Mutating a minibinder against a Clostridium paraputrificum helix-turn-helix protein

The target was a helix-turn-helix domain-containing protein from Clostridium paraputrificum.

Target sequence: MTQGEKLQKLIEDCFNGDRGECASILGISESTVSRIINGNNKPGRSVIAKIMNYCNENNIDFNKYLSF

Starting minibinder: MTEAERAVAEFLEGDRLPLEGIDGFIDILKDEMRPEDSAGVIAELRELRARFKREVKGVDLNSPAAMEAAAASQAQQLFDLVQKADRIAKAAEQ

Predicted starting complex, target first:
């Protein structure tokens, strides 16, 4: 799976498909979420750290939702 | 593929992902940070990558519990170092 596909899967699995809720909880902008999902951007250091932090706090294996 | 063979393949793929993920994260740090700010944590990431490579060789592939414990331990170590790198980068941006 691409990183965009993995982020979409995270939103579906953990945020009931709500990109806005995902962005709010992760602490990133909704436009950043959209750009990663669409394949326009790769996540940077900060986004990776925030996704990992969410996964760790929720006892989720971050490898399920991240491809570097 | 048997269930046991799938479990081994998933474990080895998970180990491969952390190793490739470490290299990818190093590249991100080099793109985002000045060398003087990132050199120390990049060295730590390379040492972690070498450690993971060694640890996989010692894991009992006939033990799902051992594989799960190793994967969890490696994920936690990578998480901690990524959070450290993020803190360093944020401090340097100020």
């Amino acid at each position: 799976m691409t990183q965009g596909e993995k982020l979409q899967k995270l939103i579906e699995d953990c945020f009931n498909g709500d990109r806005g809720e995902c962005a709010s909880i992760l602490g990133i902008s909704e436009s950043t979420v959209s750009r990663i999902i669409n394949g326009n951007n790769k996540p940077g250091r900060s986004v990776i750290a925030k996704i990992m932090n969410y996964c760790n706090e929720n006892n989720i294996d971050f490898n399920k939702y991240l491809s570097f | 593929m048997t269930e046991a063979e799938r479990a081994v393949a998933e474990f080895l793929e998970g180990d491969r992902l952390p190793l490739e993920g470490i290299d990818g994260f190093i590249d991100i740090l080099k793109d985002e940070m000045r060398p003087e700010d990132s050199a120390g944590v990049i060295a730590e990431l390379r040492e972690l990558r070498a450690r993971f490579k060694r640890e996989v060789k010692g894991v009992d592939l006939n033990s799902p519990a051992a594989m799960e414990a190793a994967a969890a331990s490696q994920a936690q170590q990578l998480f901690d170092l990524v959070q450290k790198a993020d803190r360093i980068a944020k401090a340097a941006e100020q």

All structures and binding changes here were predicted by computer, and none was measured experimentally.

Round 1 made E32I/A75L in the starting design, the first parent. Binder Glu32 had a salt bridge and a backbone hydrogen bond with target Arg45, while binder Ala75 touched target Phe62. The pair was computed to be strongly unfavorable, and no reliable binding arrangement emerged. Isoleucine cannot replace those polar bonds, though leucine may also have crowded Phe62.

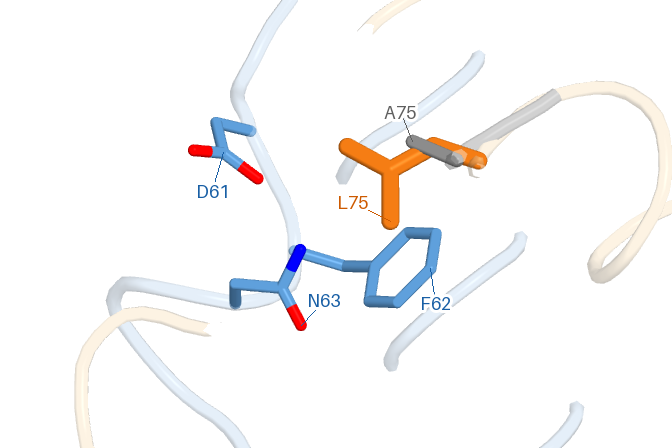
A75L overlaid on the parent's pose near target Asp61, Phe62 and Asn63, with the old side chain gray, the new one orange and target residues blue. Each close-up shows one of several predicted models, with close polar atoms joined by dashes; the discussion ignores those that don't recur across predictions.

Round 2 tried L17M/E93T. Binder Leu17 had no consistent contact, and Glu93 formed a salt bridge with target Arg45. The mutations were predicted to destabilize the complex. Met17 touched target Phe68 and hydrogen-bonded through its backbone to Asn63, and binder Arg16 paired with target Asp61. However, Thr93 lost Arg45 and binder Asp86 no longer nestled against it, losses that may have outweighed the gains.

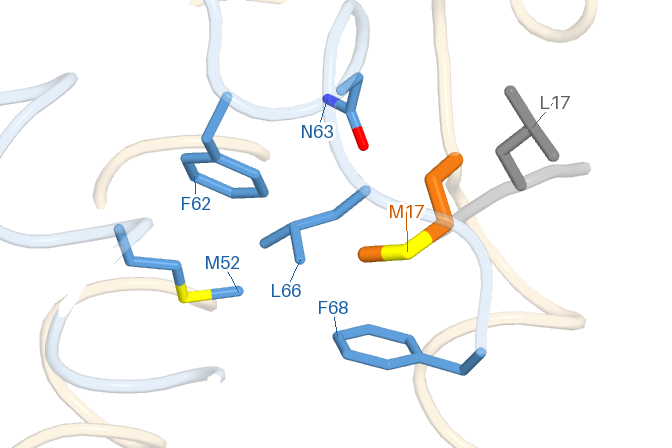
L17M with target Met52, Phe62, Asn63, Leu66 and Phe68.

In round 3, I28F/A89V altered binder Ile28, which lay against target Gly44 and Arg45, and Ala89, which also touched Arg45. The computed effect was highly unfavorable. The binder could not be placed with confidence, perhaps because one or both larger side chains lacked room.

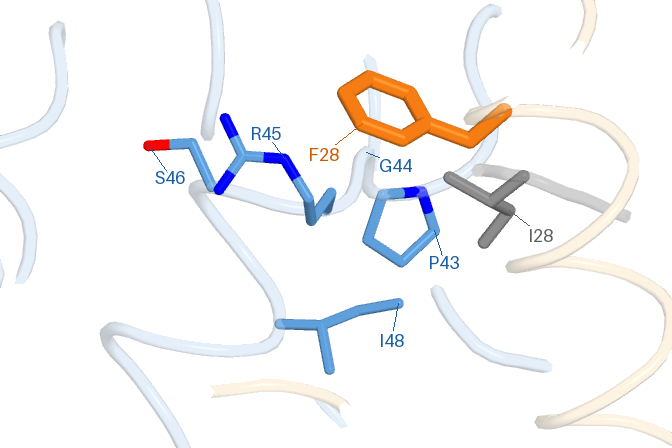
I28F beside target Pro43, Gly44, Arg45, Ser46 and Ile48.

Round 4 introduced A89M/E93Q, changing the binder alanine resting on target Arg45 and a glutamate paired with it. A large destabilization of the complex was predicted, with no dependable pose. Methionine may have been too bulky, although a negative charge was removed at the same time.

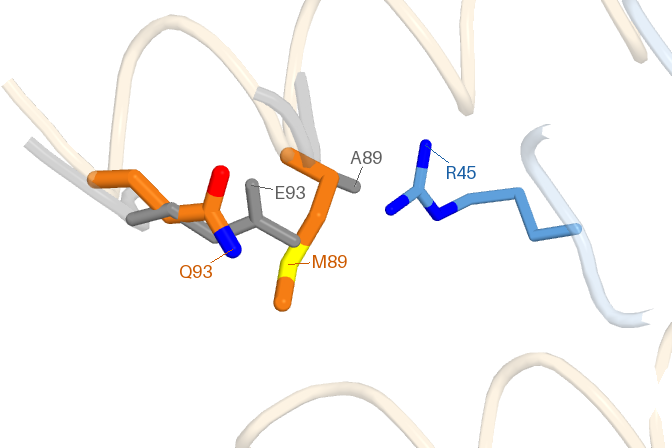
A89M and E93Q with target Arg45.

Round 5 tested L29Y/F79M. Binder Leu29 touched target Arg45, and Phe79 covered target Met52, Asn53 and Asn56. This was computed to be very unfavorable, leaving the binder's position uncertain. Tyrosine's bulk or the loss of the ring at 79 could have been responsible.

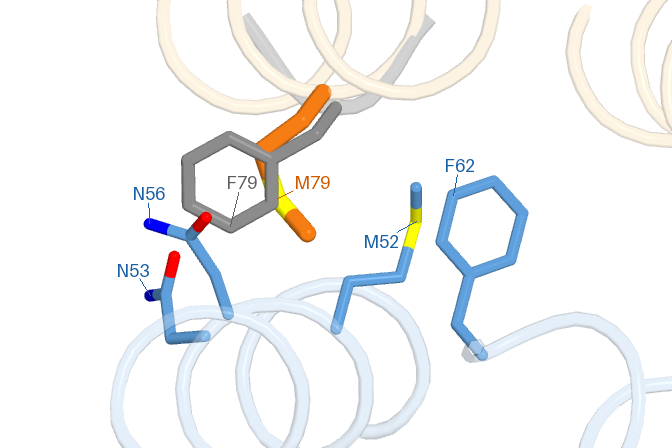
F79M among target Met52, Asn53, Asn56 and Phe62.

With E32V/F79E, round 6 replaced the binder glutamate bonded to target Arg45 and the ring over Met52, Asn53 and Asn56. The pair was predicted to destabilize the complex severely, and no credible pose remained. Valine cannot form a salt bridge, and a charge probably sits poorly against the nonpolar Met52.

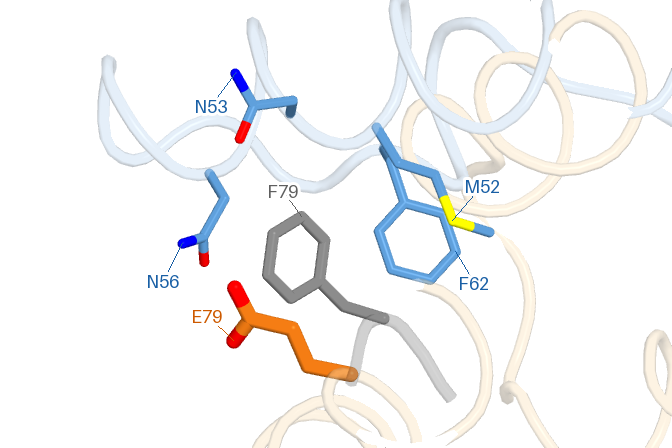
F79E overlaid on the parent's pose near target Met52, Asn53, Asn56 and Phe62.

Round 7 made E32D/L78H. Binder Glu32 held target Arg45, while Leu78 lay against target Met52 and Phe62. The result was computed to be strongly unfavorable. Asp32 kept the salt bridge but lost the backbone hydrogen bond and close packing, and His78 only grazed Met52 and Phe62. A polar ring was probably a poor substitute for leucine on that hydrophobic patch.

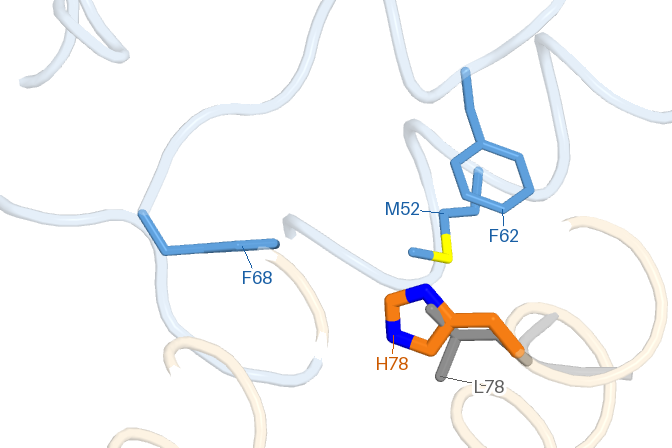
L78H with target Met52, Phe62 and Phe68.

Round 8 combined E32Q/A75L, at the binder residues touching target Arg45 and Phe62 respectively. Again the prediction was a major destabilization, without a trustworthy pose. Glutamine keeps glutamate's shape but not its charge, suggesting that the charge mattered. Leu75 was also present in round 1, however, and could explain both results.

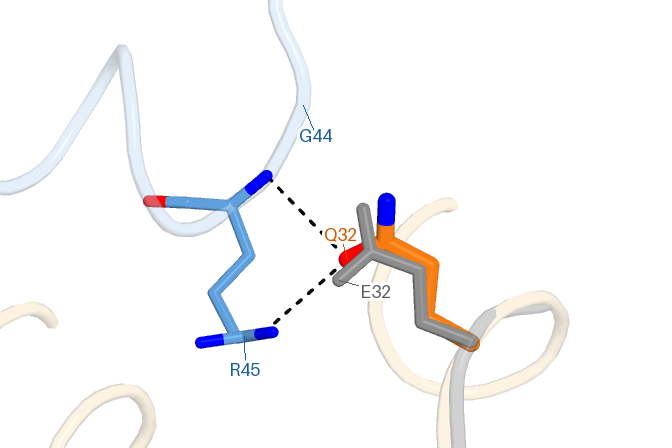
E32Q next to target Gly44 and Arg45.

Round 9 tried A75R/F79H. Binder Ala75 touched target Phe62, and Phe79 contacted target Met52, Asn53 and Asn56. The pair was computed to be favorable and became the parent. Arg75 kept Phe62 and reached target Asp61 to form a salt bridge, while His79 retained Met52 and Asn56. Charge pairing may have helped, as may a more polar ring beside asparagine, but neither mutation was tested alone.

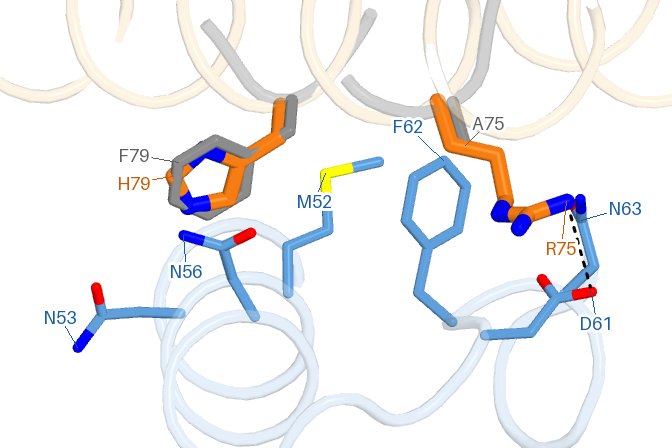
F79H and A75R with target Met52, Asn53, Asn56, Asp61, Phe62 and Asn63.

In round 10 the mutations were A72E/Q83M. Binder Ala72 made no lasting contact, and Gln83 hydrogen-bonded to the backbone of target Ala49. They were predicted to destabilize the complex. Met83 traded that bond for packing against Ala49 and Asn53, while Glu72 stayed out of contact. These contacts did not reveal which mutation was costly.

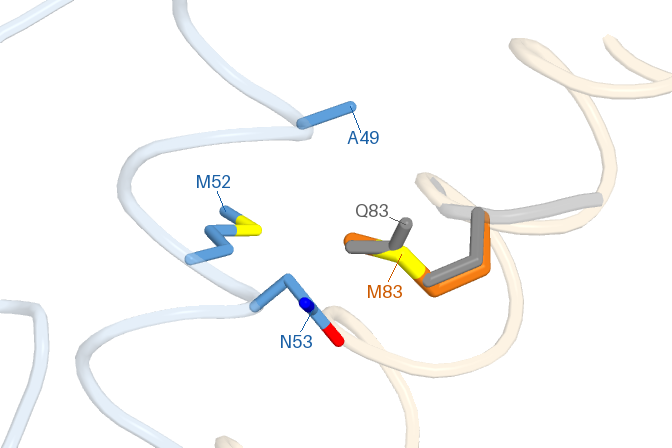
Q83M with target Ala49, Met52 and Asn53.

Round 11 tested G14K/I22V. Binder Gly14 had no regular target partner, and Ile22 only brushed target Phe68. The computed effect was neutral, so the parent was kept. Lys14 found no partner and Val22 still skimmed Phe68, as might be expected of positions outside the main interface.

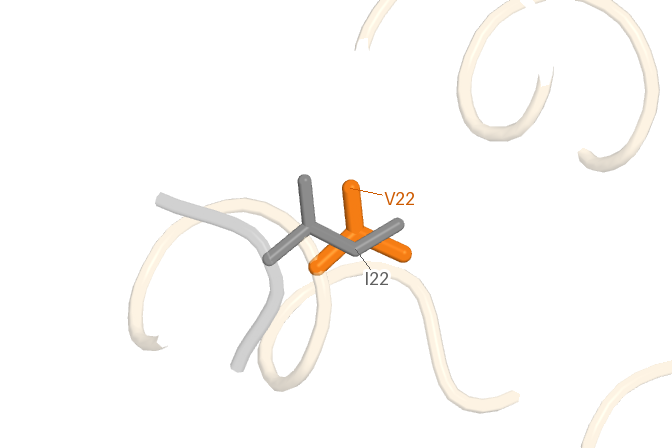
I22V, with no target residue near enough to be drawn.

Round 12 made R75E/Q83A. Binder Arg75 contacted target Asp61 and Phe62, and Gln83 bonded to the backbone of target Ala49. The pair was computed to be highly unfavorable, and the pose became unreliable. Glu75 would probably repel Asp61, and alanine has no side chain able to make the Gln83 bond.

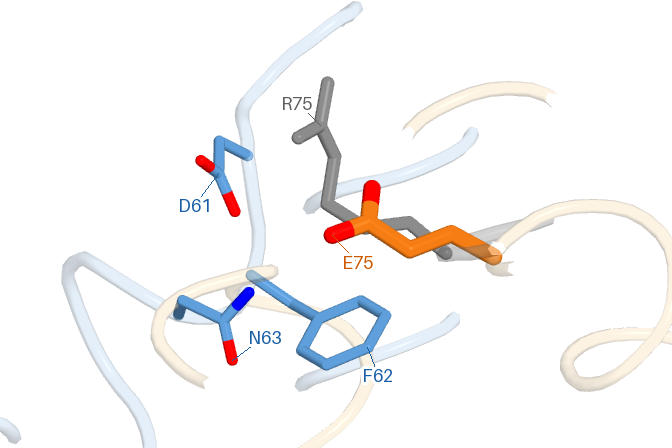
R75E overlaid on the parent's pose near target Asp61, Phe62 and Asn63.

Round 13 introduced P18N/Q83M. Binder Pro18 had no persistent contact, and Gln83 had its hydrogen bond to target Ala49. This pair was predicted to stabilize the complex and became the parent. Asn18 hydrogen-bonded to target Asn63, and Met83 lay across target Ala49, Met52 and Asn53, while binder Leu78 lost Met52. Since round 10 put Q83M into the same parent, the difference suggests that Asn18 helped, Glu72 hurt, or both.

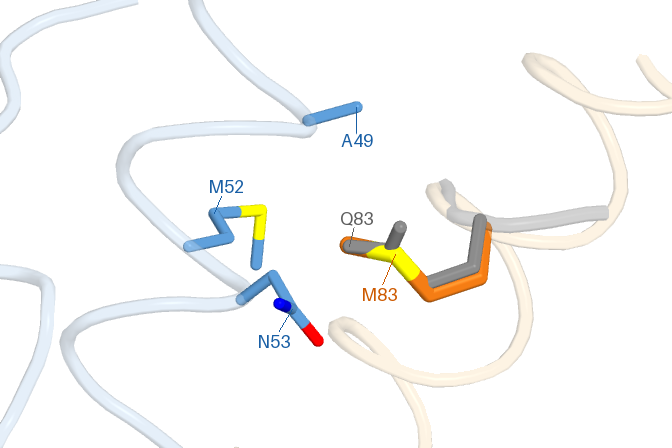
Q83M against target Ala49, Met52 and Asn53.

Round 14 tried F25A/D86M. Binder Phe25 rested on target Arg45, Ile48 and Phe68, while Asp86 touched target Ala49 and formed a salt bridge with Arg45. A large loss of complex stability was predicted. The binder shifted to a different pose, with Ala25 just grazing Ala49 and Met86 just grazing target Asn53 and Asn56. Removing both a large hydrophobic side chain and a charge partner probably undid the original fit.

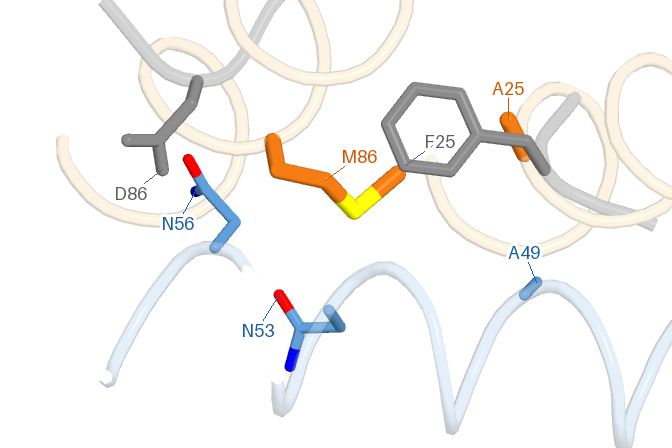
D86M and F25A near target Ala49, Asn53 and Asn56, with the parent overlaid on the new pose.

In round 15, A70K/R75S changed binder Ala70, which had no regular contact, and Arg75, which lay on target Phe62 and paired with Asp61. The pair was computed to be neutral and was not adopted. Lys70 made no steady contact, and Ser75 met Asp61 and Phe62 only faintly. The salt bridge therefore seemed dispensable in this parent.

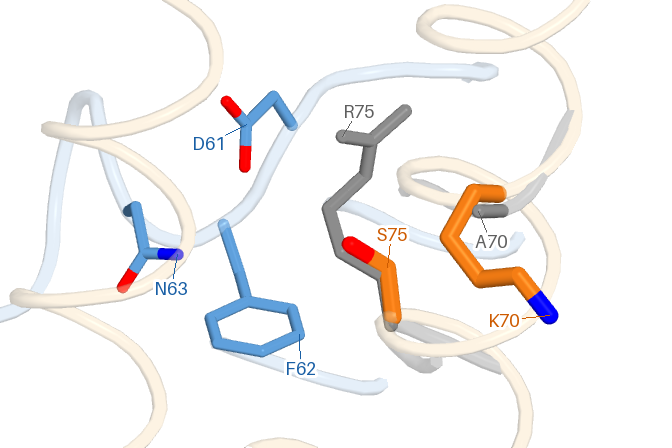
R75S and A70K with target Asp61, Phe62 and Asn63.

Round 16 made D15H/R75S, replacing binder Asp15, which had no settled partner, and the same arginine beside target Asp61 and Phe62. Predicted stability was essentially unchanged, and the parent stayed. His15 remained out of contact and Ser75 only brushed Phe62. Two neutral results with different companion mutations strengthened the case that serine was tolerated here.

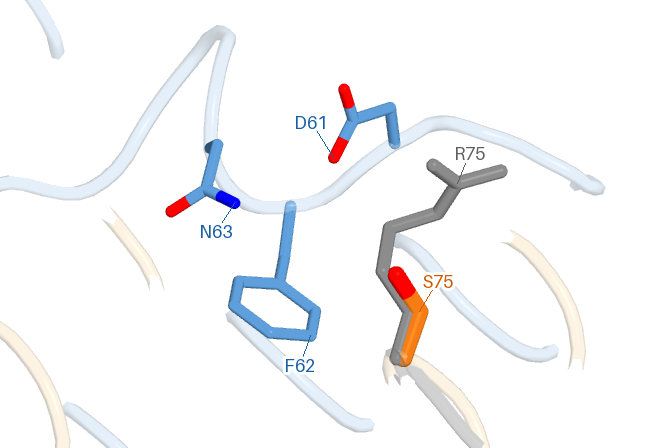
R75S near target Asp61, Phe62 and Asn63.

Round 17 tested E32D/E93Q, at two binder glutamates that formed salt bridges with target Arg45. The computed effect was about neutral, so neither was carried forward. Asp32 kept its salt bridge and packing without the backbone hydrogen bond, Gln93 barely reached Arg45, and binder Asp86 lost its packing there. This tolerance pointed to His78 in round 7 and Met89 in round 4 as the likelier problems, although the parent had since changed. It also made the loss of Glu93 a less certain explanation for round 2.

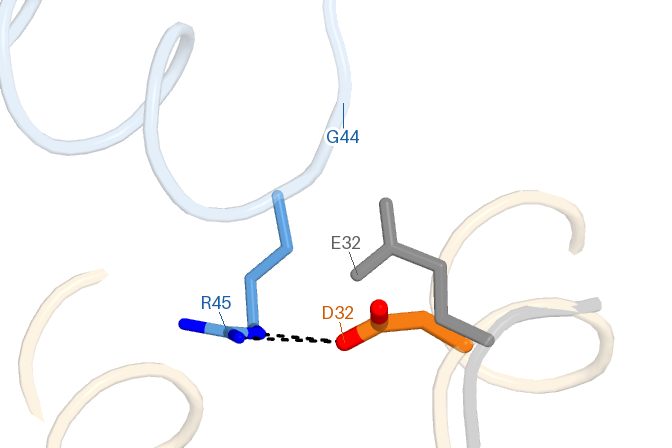
E32D beside target Gly44 and Arg45.

Round 18 combined R75N/A89D. Binder Arg75 contacted target Asp61 and Phe62, and Ala89 touched target Arg45. The pair was computed to be strongly unfavorable. Asn75 hydrogen-bonded to Asp61 and kept Phe62, and Asp89 gained a salt bridge to Arg45. Elsewhere, binder Glu32 lost its own bridge to Arg45, Ile28 lost target Gly44, and His79 lost a hydrogen bond it had acquired with target Asn56. Asp89 may have competed for the arginine and disturbed the surrounding fit.

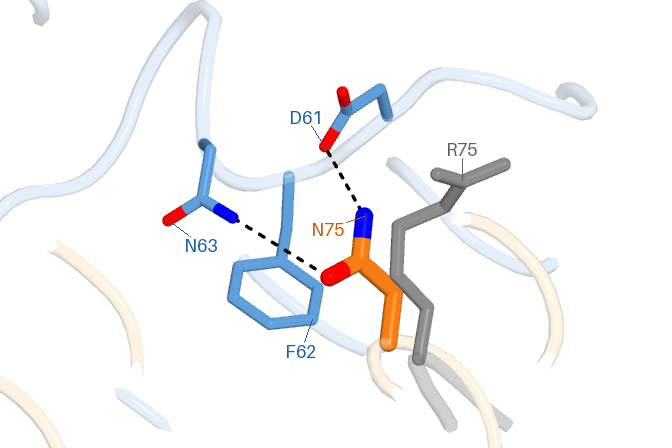
R75N with target Asp61, Phe62 and Asn63.

The best design overall came from round 13 and carried P18N/A75R/F79H/Q83M. It was predicted to form a far more stable complex than the starting design, with a confidently modelled interface.

Final sequence: MTEAERAVAEFLEGDRLNLEGIDGFIDILKDEMRPEDSAGVIAELRELRARFKREVKGVDLNSPAAMEAAAASQRQQLHDLVMKADRIAKAAEQ

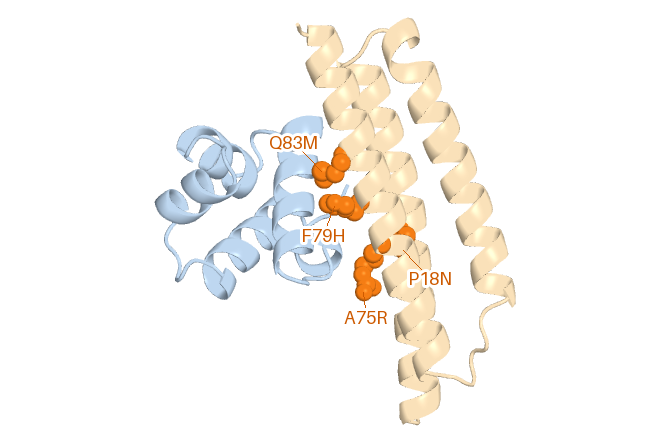
The final complex, with the target pale blue, the binder pale orange and side chains that differ from the start shown as orange spheres.

The predictions favor a binder that surrounds target Arg45 with hydrophobic side chains at 25, 28 and 29, acidic ones at 32 and 86, and a small alanine at 89. Aspartate could serve at 32, and the charge at 93 appeared less essential. Along target Ala49, Met52 and Phe62, the favored design placed nonpolar Leu78, Val82 and Met83. Its polar contacts included His79 with target Asn56, Asn18 with target Asn63 and Arg75 with target Asp61, although serine did about as well at 75.

The predictions argue against removing the charge at 32 or 86, shrinking Phe25, enlarging residue 28, 29 or 89, and placing histidine at 78, leucine at 75, or glutamate at 75 or 79. Because every mutation came paired with another, these preferences remain inferences about individual positions.